# Shaping a minibinder for a tyrosine recombinase domain

The target is a Tyr recombinase domain-containing protein from Alphaproteobacteria.

Target sequence: MKAPLLNDTEFDTVFAHIETMKRPAHYRLLLLLCRDLGLRPIELARLESNWFRGGELRIPHGQSKRKRPRSIMVSPAIMEALEAHMQGRTGRVFLNQQGEAMLPSLISDSIRRLFKQAGIQASCYSGRRTLATRLVEKNVNILTIQSILGHSNPMTTLAYCEVTPEMQRAALFG

Starting binder: HLTPEEIEQKLRELAPVVKVILEFNTREKTESYNEYKQAVADGDEEDAAASLEDAELAAGDIDDTIFIAGVQPRVFAQQ

Structure prediction before any mutation:
Amino acid sequence: MKAPLLNDTEFDTVFAHIETMKRPAHYRLLLLLCRDLGLRPIELARLESNWFRGGELRIPHGQSKRKRPRSIMVSPAIMEALEAHMQGRTGRVFLNQQGEAMLPSLISDSIRRLFKQAGIQASCYSGRRTLATRLVEKNVNILTIQSILGHSNPMTTLAYCEVTPEMQRAALFG
Amino acid sequence: HLTPEEIEQKLRELAPVVKVILEFNTREKTESYNEYKQAVADGDEEDAAASLEDAELAAGDIDDTIFIAGVQPRVFAQQ
């Protein structure tokens, strides 16, 4: 399973290819979430439209006993792509042809096939690793990186350090 | 532009944090997987699913942390 780092030109190539596909709004949102938020396939599969509020995506811990809810700042571009994809619908963001939630494996395969169609060997984890690398290059502290990527952290479980919306905005958008 | 001494200092400051994070998530992974096995033995499908998910998330966090730790020396050396 390969997760190479990708540059902006490679992402632009994939975005251009998406505009030739039958469901461009669907793939545009998927790629933006992968690139800009580094979401894992299981997180993508579980997204609900009402988790996006006020420029923020709040992912509940679901069935997890040990994860805290994850909160990530989202760009206007992601909100615009979400609206274009949902077209007035509410509920589960990514659905299969039968109107059911897509399985994480189908999400992962769809992203890999999308990249392959654009001539690029990559996966959803390529977006996540590229994001992590960019944050390190910006000298973002590791606690903020962990918050953005949704890591469990003893500091947030035992400690009293908070990663604020302002810290995330600076790391992602600054 | 960082000197070699400044790079080493940044890496020393990060190593204890990375170690704490890795030890925490390794323990979380082990504990969650043991809970998964117990839940399967008990026939508790909801708890088994939740526990397996926790183990997989901890494993992913470990992988991400190792990746980040491997990137940091190269990035610091380029500054």

Every structure and binding effect here is a computer prediction, not a measurement.

## Around the target's K65, R66 and H151

The modeled complex suggests that D54E leaves binding about where the starting design has it. On the binder's second helix, the longer glutamate still hydrogen bonds to target S64 but lets go of the K65 backbone, and binder D47 loses its salt bridge to K65. The starting design remains the running best.

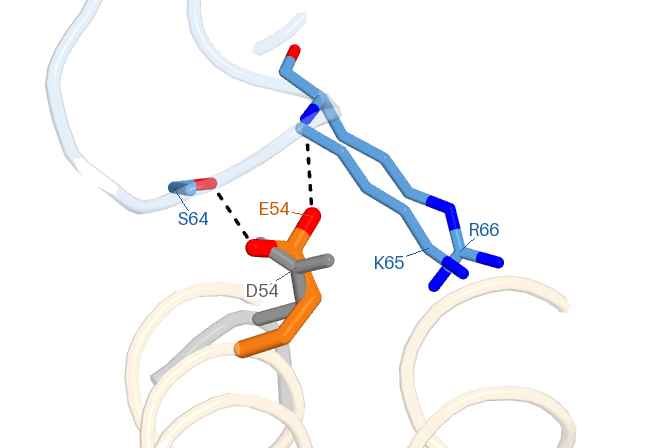
D54E beside target S64, K65 and R66, with the old side chain gray, the new one orange and target residues blue. Throughout, dashed lines are the polar contacts of just the one model drawn; the text follows the consensus of the predictions, so the two can differ.

Scoring E28F suggests essentially unchanged binding. This first-helix position gives up its salt bridge to target R66, while the new ring lies against R66 and S152. Packing may offset the lost charge pair, and the substitution is not kept.

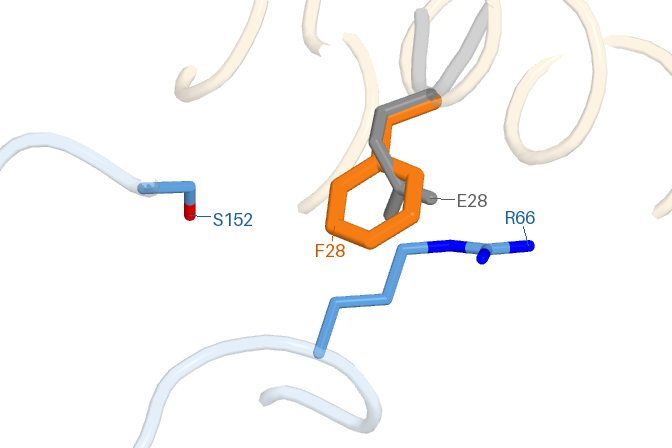
E28F with target R66 and S152.

The predicted outcome for N25K+A50E+D54N is a loss. Binder N25 and D54 normally hydrogen bond to the target's S152 backbone and S64–K65 loop, respectively, while A50 only grazes that loop. The mutant cannot be placed reliably on the target, so its contacts offer no explanation.

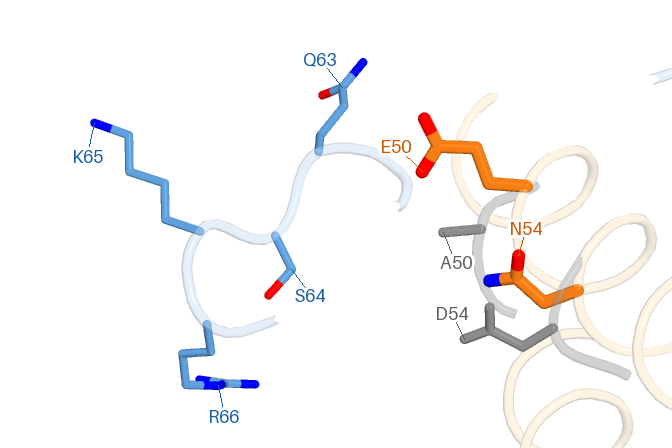
D54N and A50E near target Q63, S64, K65 and R66.

In the model, N25Q tightens binding. This first-helix amide trades a hydrogen bond to the target's S152 backbone for one to H151, plausibly thanks to glutamine's extra reach. Binder D64 also gains contact with target L149, though a few contacts elsewhere lapse. N25Q joins the running best.

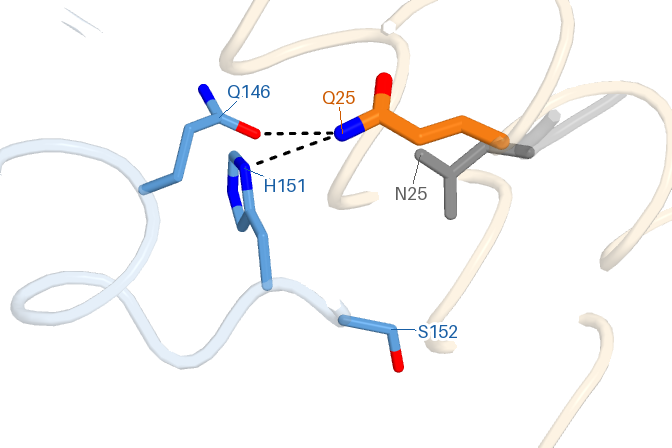
N25Q among target Q146, H151 and S152.

## The middle of the interface

Scoring I21F+F24Y+L57D suggests much poorer binding. On the first helix, position 21 shifts from target I142 toward L143 and P154, and position 24 leaves target N153. On the second, D57 pairs with target K67 as binder D61 loses that salt bridge, so the acids may compete. Binder Q25 also loses its bond to target H151. No single substitution can take the blame.

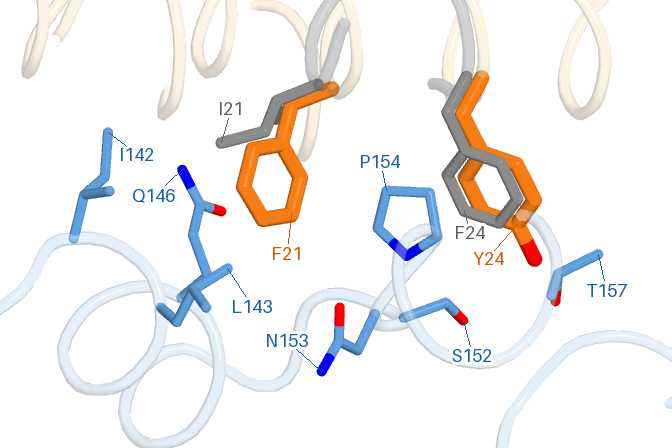
I21F and F24Y with target I142, L143, Q146, S152, N153 and P154.

Against the running best, L57F is a predicted wash and is set aside. The ring keeps leucine's contact with target R40 and swaps K67 for I42 and E43. That new packing may balance the salt bridge lost between binder D61 and target K67.

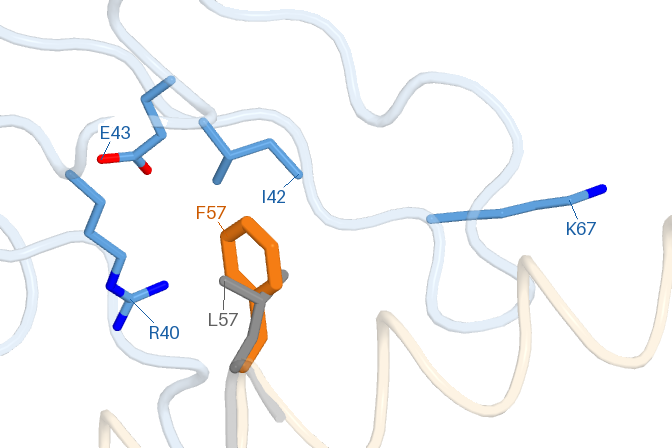
L57F with target R40, I42, E43 and K67.

The modeled complex suggests that E28I+E35K+F67Y loosens binding. Y67 stays against target R129 and adds a hydrogen bond to T133, but binder positions 28, 31, 32 and 35 all lose their polar links to target R66. Since E28F is tolerated, the wider loss of negative charge around this arginine is a plausible cause, though it is not isolated.

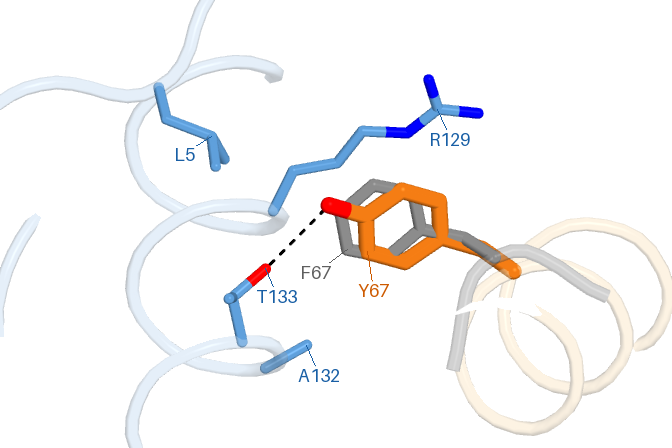
F67Y with target L5, R129, A132 and T133.

Scoring D61Q suggests poorer binding. Midway along the second helix, aspartate forms salt bridges with target R40 and K67. Neutral glutamine still rests on target H151 but cannot pair those charges, and new contacts elsewhere apparently fail to compensate.

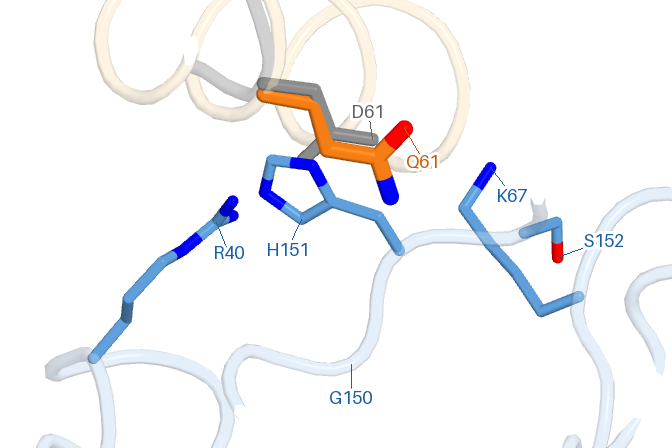
D61Q with target R40, K67 and H151.

The computed outcome for F67Q is a large loss. The second-helix phenylalanine lies against target R129. With glutamine, the binder docks differently, and the new side chain hydrogen bonds to the target's A3 backbone. A broad ring against the arginine may help hold the original arrangement.

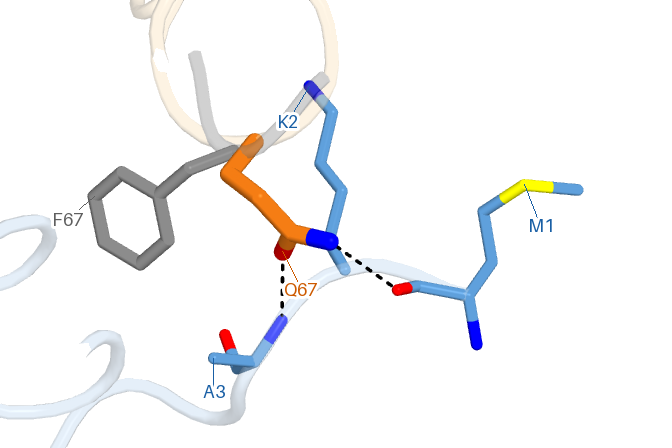
F67Q near target M1, K2 and A3, with the old binder laid onto the new pose.

## The first helix near the target's I142 and L158

Modeling indicates that V18A loosens binding sharply. Valine only brushes target I142, so direct contact hardly explains the drop. Distant binder residues V75 and Q79 also lose contacts around target V136 and E137, hinting that bulk at position 18 supports the arrangement of the binder's helices.

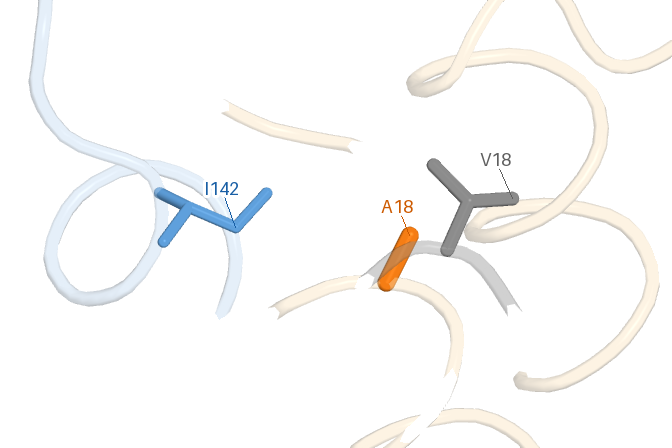
V18A beside target I142.

Scoring V20E suggests better binding. Valine makes no lasting contact with the target, whereas glutamate reaches target L158. The new contact is packing, so length may matter more than charge here. The running best now carries V20E+N25Q.

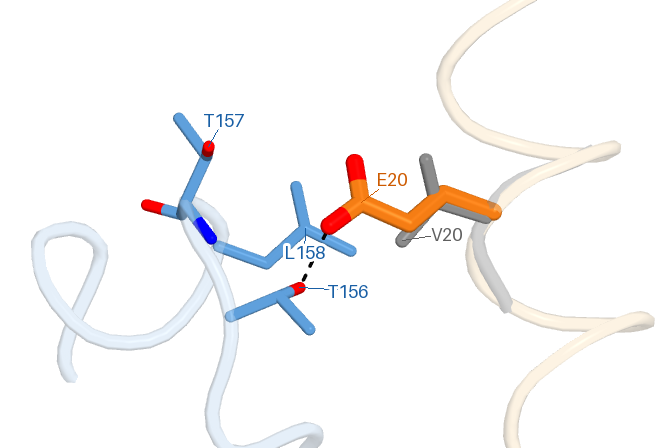
V20E with target T156, T157 and L158.

The predicted result of I21K+R74N+Q79Y is a heavy loss. Binder I21 nestles against target I142, Q146 and L158; lysine keeps Q146 and hydrogen bonds to H151 but abandons the hydrophobic partners. At the binder's tail, Y79 forfeits hydrogen bonds to target E137 and N139, while position 74 has no stable contact either way. Both disrupted sites could contribute.

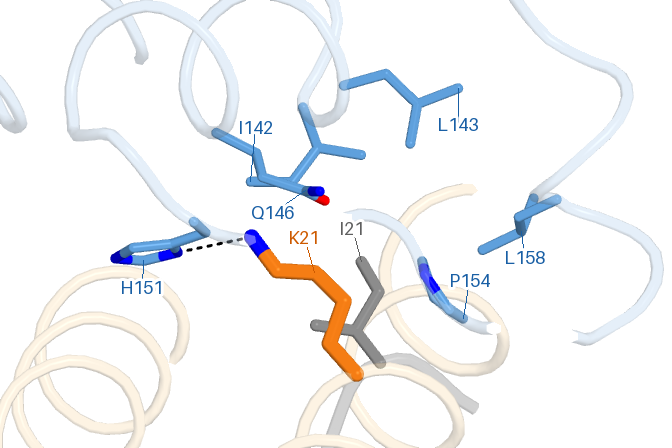
I21K with target I142, Q146, H151 and L158.

## Near the target's R40 and the Q63–R66 loop

The model suggests that G60P greatly weakens binding. The glycine sits within the second helix, just grazing target R40, and the mutant finds no dependable docking position. Proline lacks the backbone NH that a helix needs, so it probably distorts the stretch carrying binder D61 and D64.

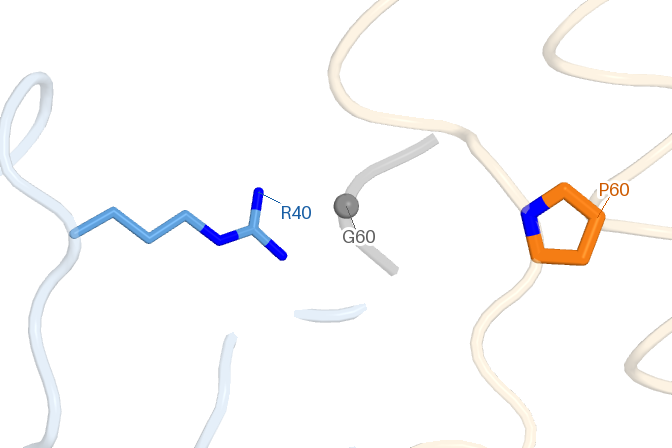
G60P near target R40, with the mutant laid onto the earlier design's pose.

Scoring Q25E+E28S+E46W points to far poorer binding. Binder E25 keeps the hydrogen bond to target H151 and adds Q146, and W46 settles against target Q63, which glutamate hardly reaches. The short S28 surrenders both packing and charge pairing with target R66. These mixed changes do not clearly explain so large a drop.

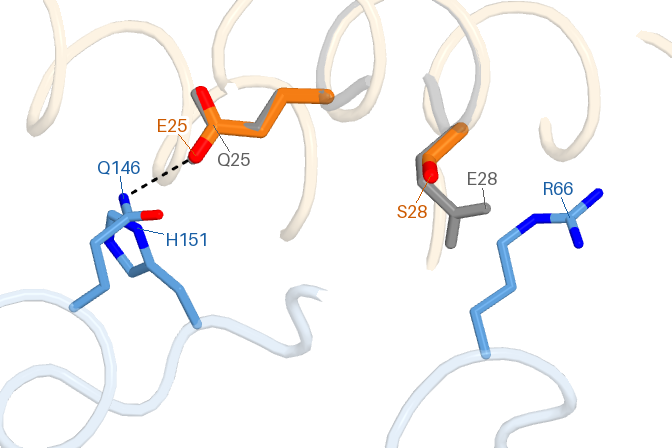
Q25E and E28S with target R66, Q146 and H151.

## The ends of the interface

The expected outcome for A50Q+F67K+V75S is a large loss. In the running best, these second-helix residues touch target Q63, R129 with A132, and V136 with E137, respectively. The mutant has no trustworthy placement, so one can only infer that polar replacements suit these packing sites poorly, perhaps especially a lysine facing an arginine.

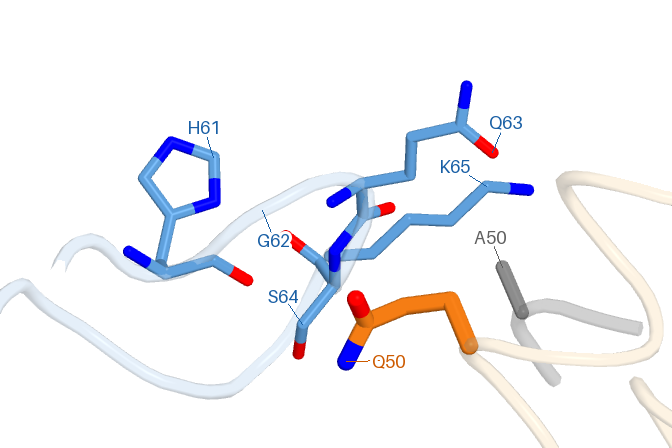
A50Q near target Q63, S64 and K65, with the mutant laid onto the earlier design's pose.

The modeled complex suggests that V17A+E46M+Q79R loosens binding greatly. Alanine retains little of valine's packing against target L158, and position 46 stays marginal. Binder R79 keeps the hydrogen bond to the target's E137 backbone but drops N139. Packing against target L149 and V136 also disappears, so several small losses may add up.

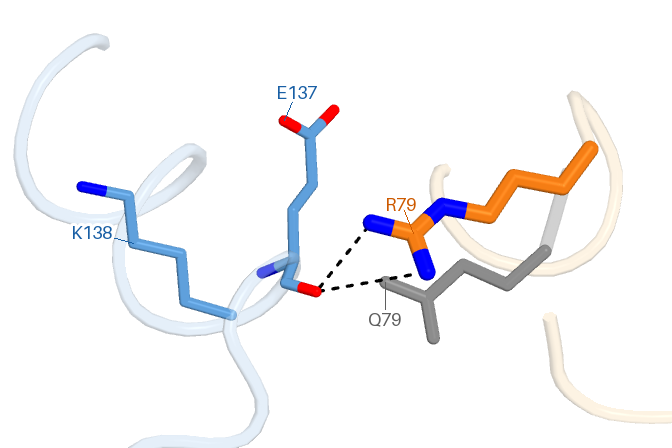
Q79R near target E137 and K138, with the old binder laid onto the new pose.

Scoring V18I+E35D+Q72Y suggests better binding. On the second helix, Y72 leans on target V136, which glutamine only skims, and neighboring V71 gains target T133. Binder D35 preserves the salt bridge to target R66, while I18 has no stable target contact. Binder E28 and D64 lose salt bridges to target R66 and R40, respectively. Added packing may outweigh that cost, but no substitution is tested alone. All three are kept.

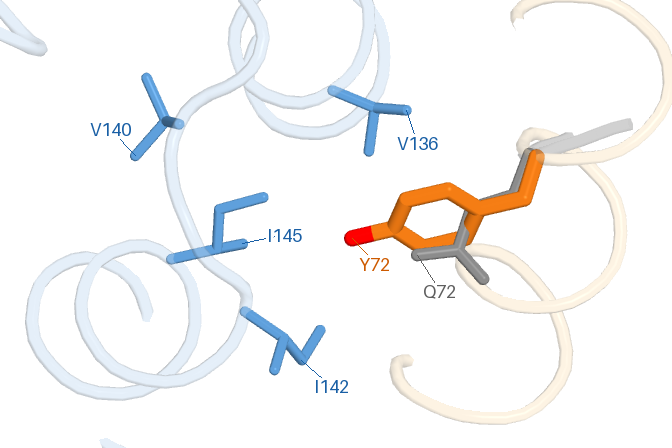
Q72Y with target V136, V140, I142 and I145.

## What the target wants

The best design overall carries V18I+V20E+N25Q+E35D+Q72Y and is predicted to bind far better than the start.

Final binder: HLTPEEIEQKLRELAPVIKEILEFQTREKTESYNDYKQAVADGDEEDAAASLEDAELAAGDIDDTIFIAGVYPRVFAQQ

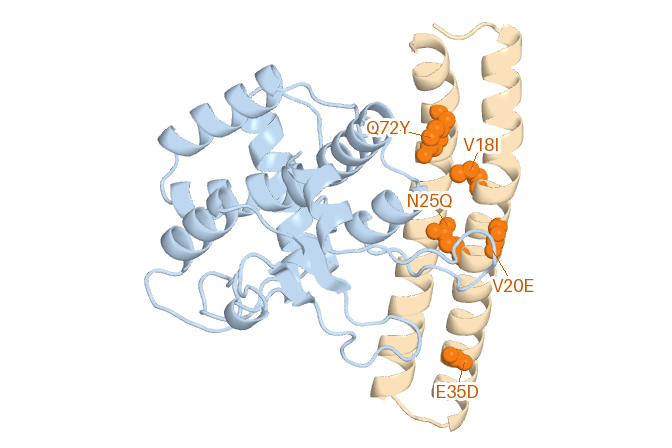
The final complex, with the target pale blue, the binder pale orange and side chains that differ from the start as orange spheres.

The predictions favor acids facing the target's basic residues. The clearest case is binder D61, paired with target R40 and K67. Binder E31 and D35 likewise meet target R66, while binder D47, E53 and D64 meet target K65, R46 and R128. The charge at binder position 28 appears replaceable when packing remains.

They also favor hydrophobic or aromatic side chains at the packing sites, most clearly binder F67 against target R129. Combined substitutions give less direct support for binder I21 against target I142, and for binder Y72 and V75 against target V136. On the first helix, reach seems useful: glutamine at 25 finds target H151, and glutamate at 20 finds target T156 and L158.

The models disfavor neutralizing binder D61, replacing F67 with a polar, nonaromatic residue and, less certainly, stripping the acids around target R66. Binder positions that scarcely meet the target matter too: the predictions favor keeping a branched hydrophobic residue at 18 and keeping proline out of the helix at 60.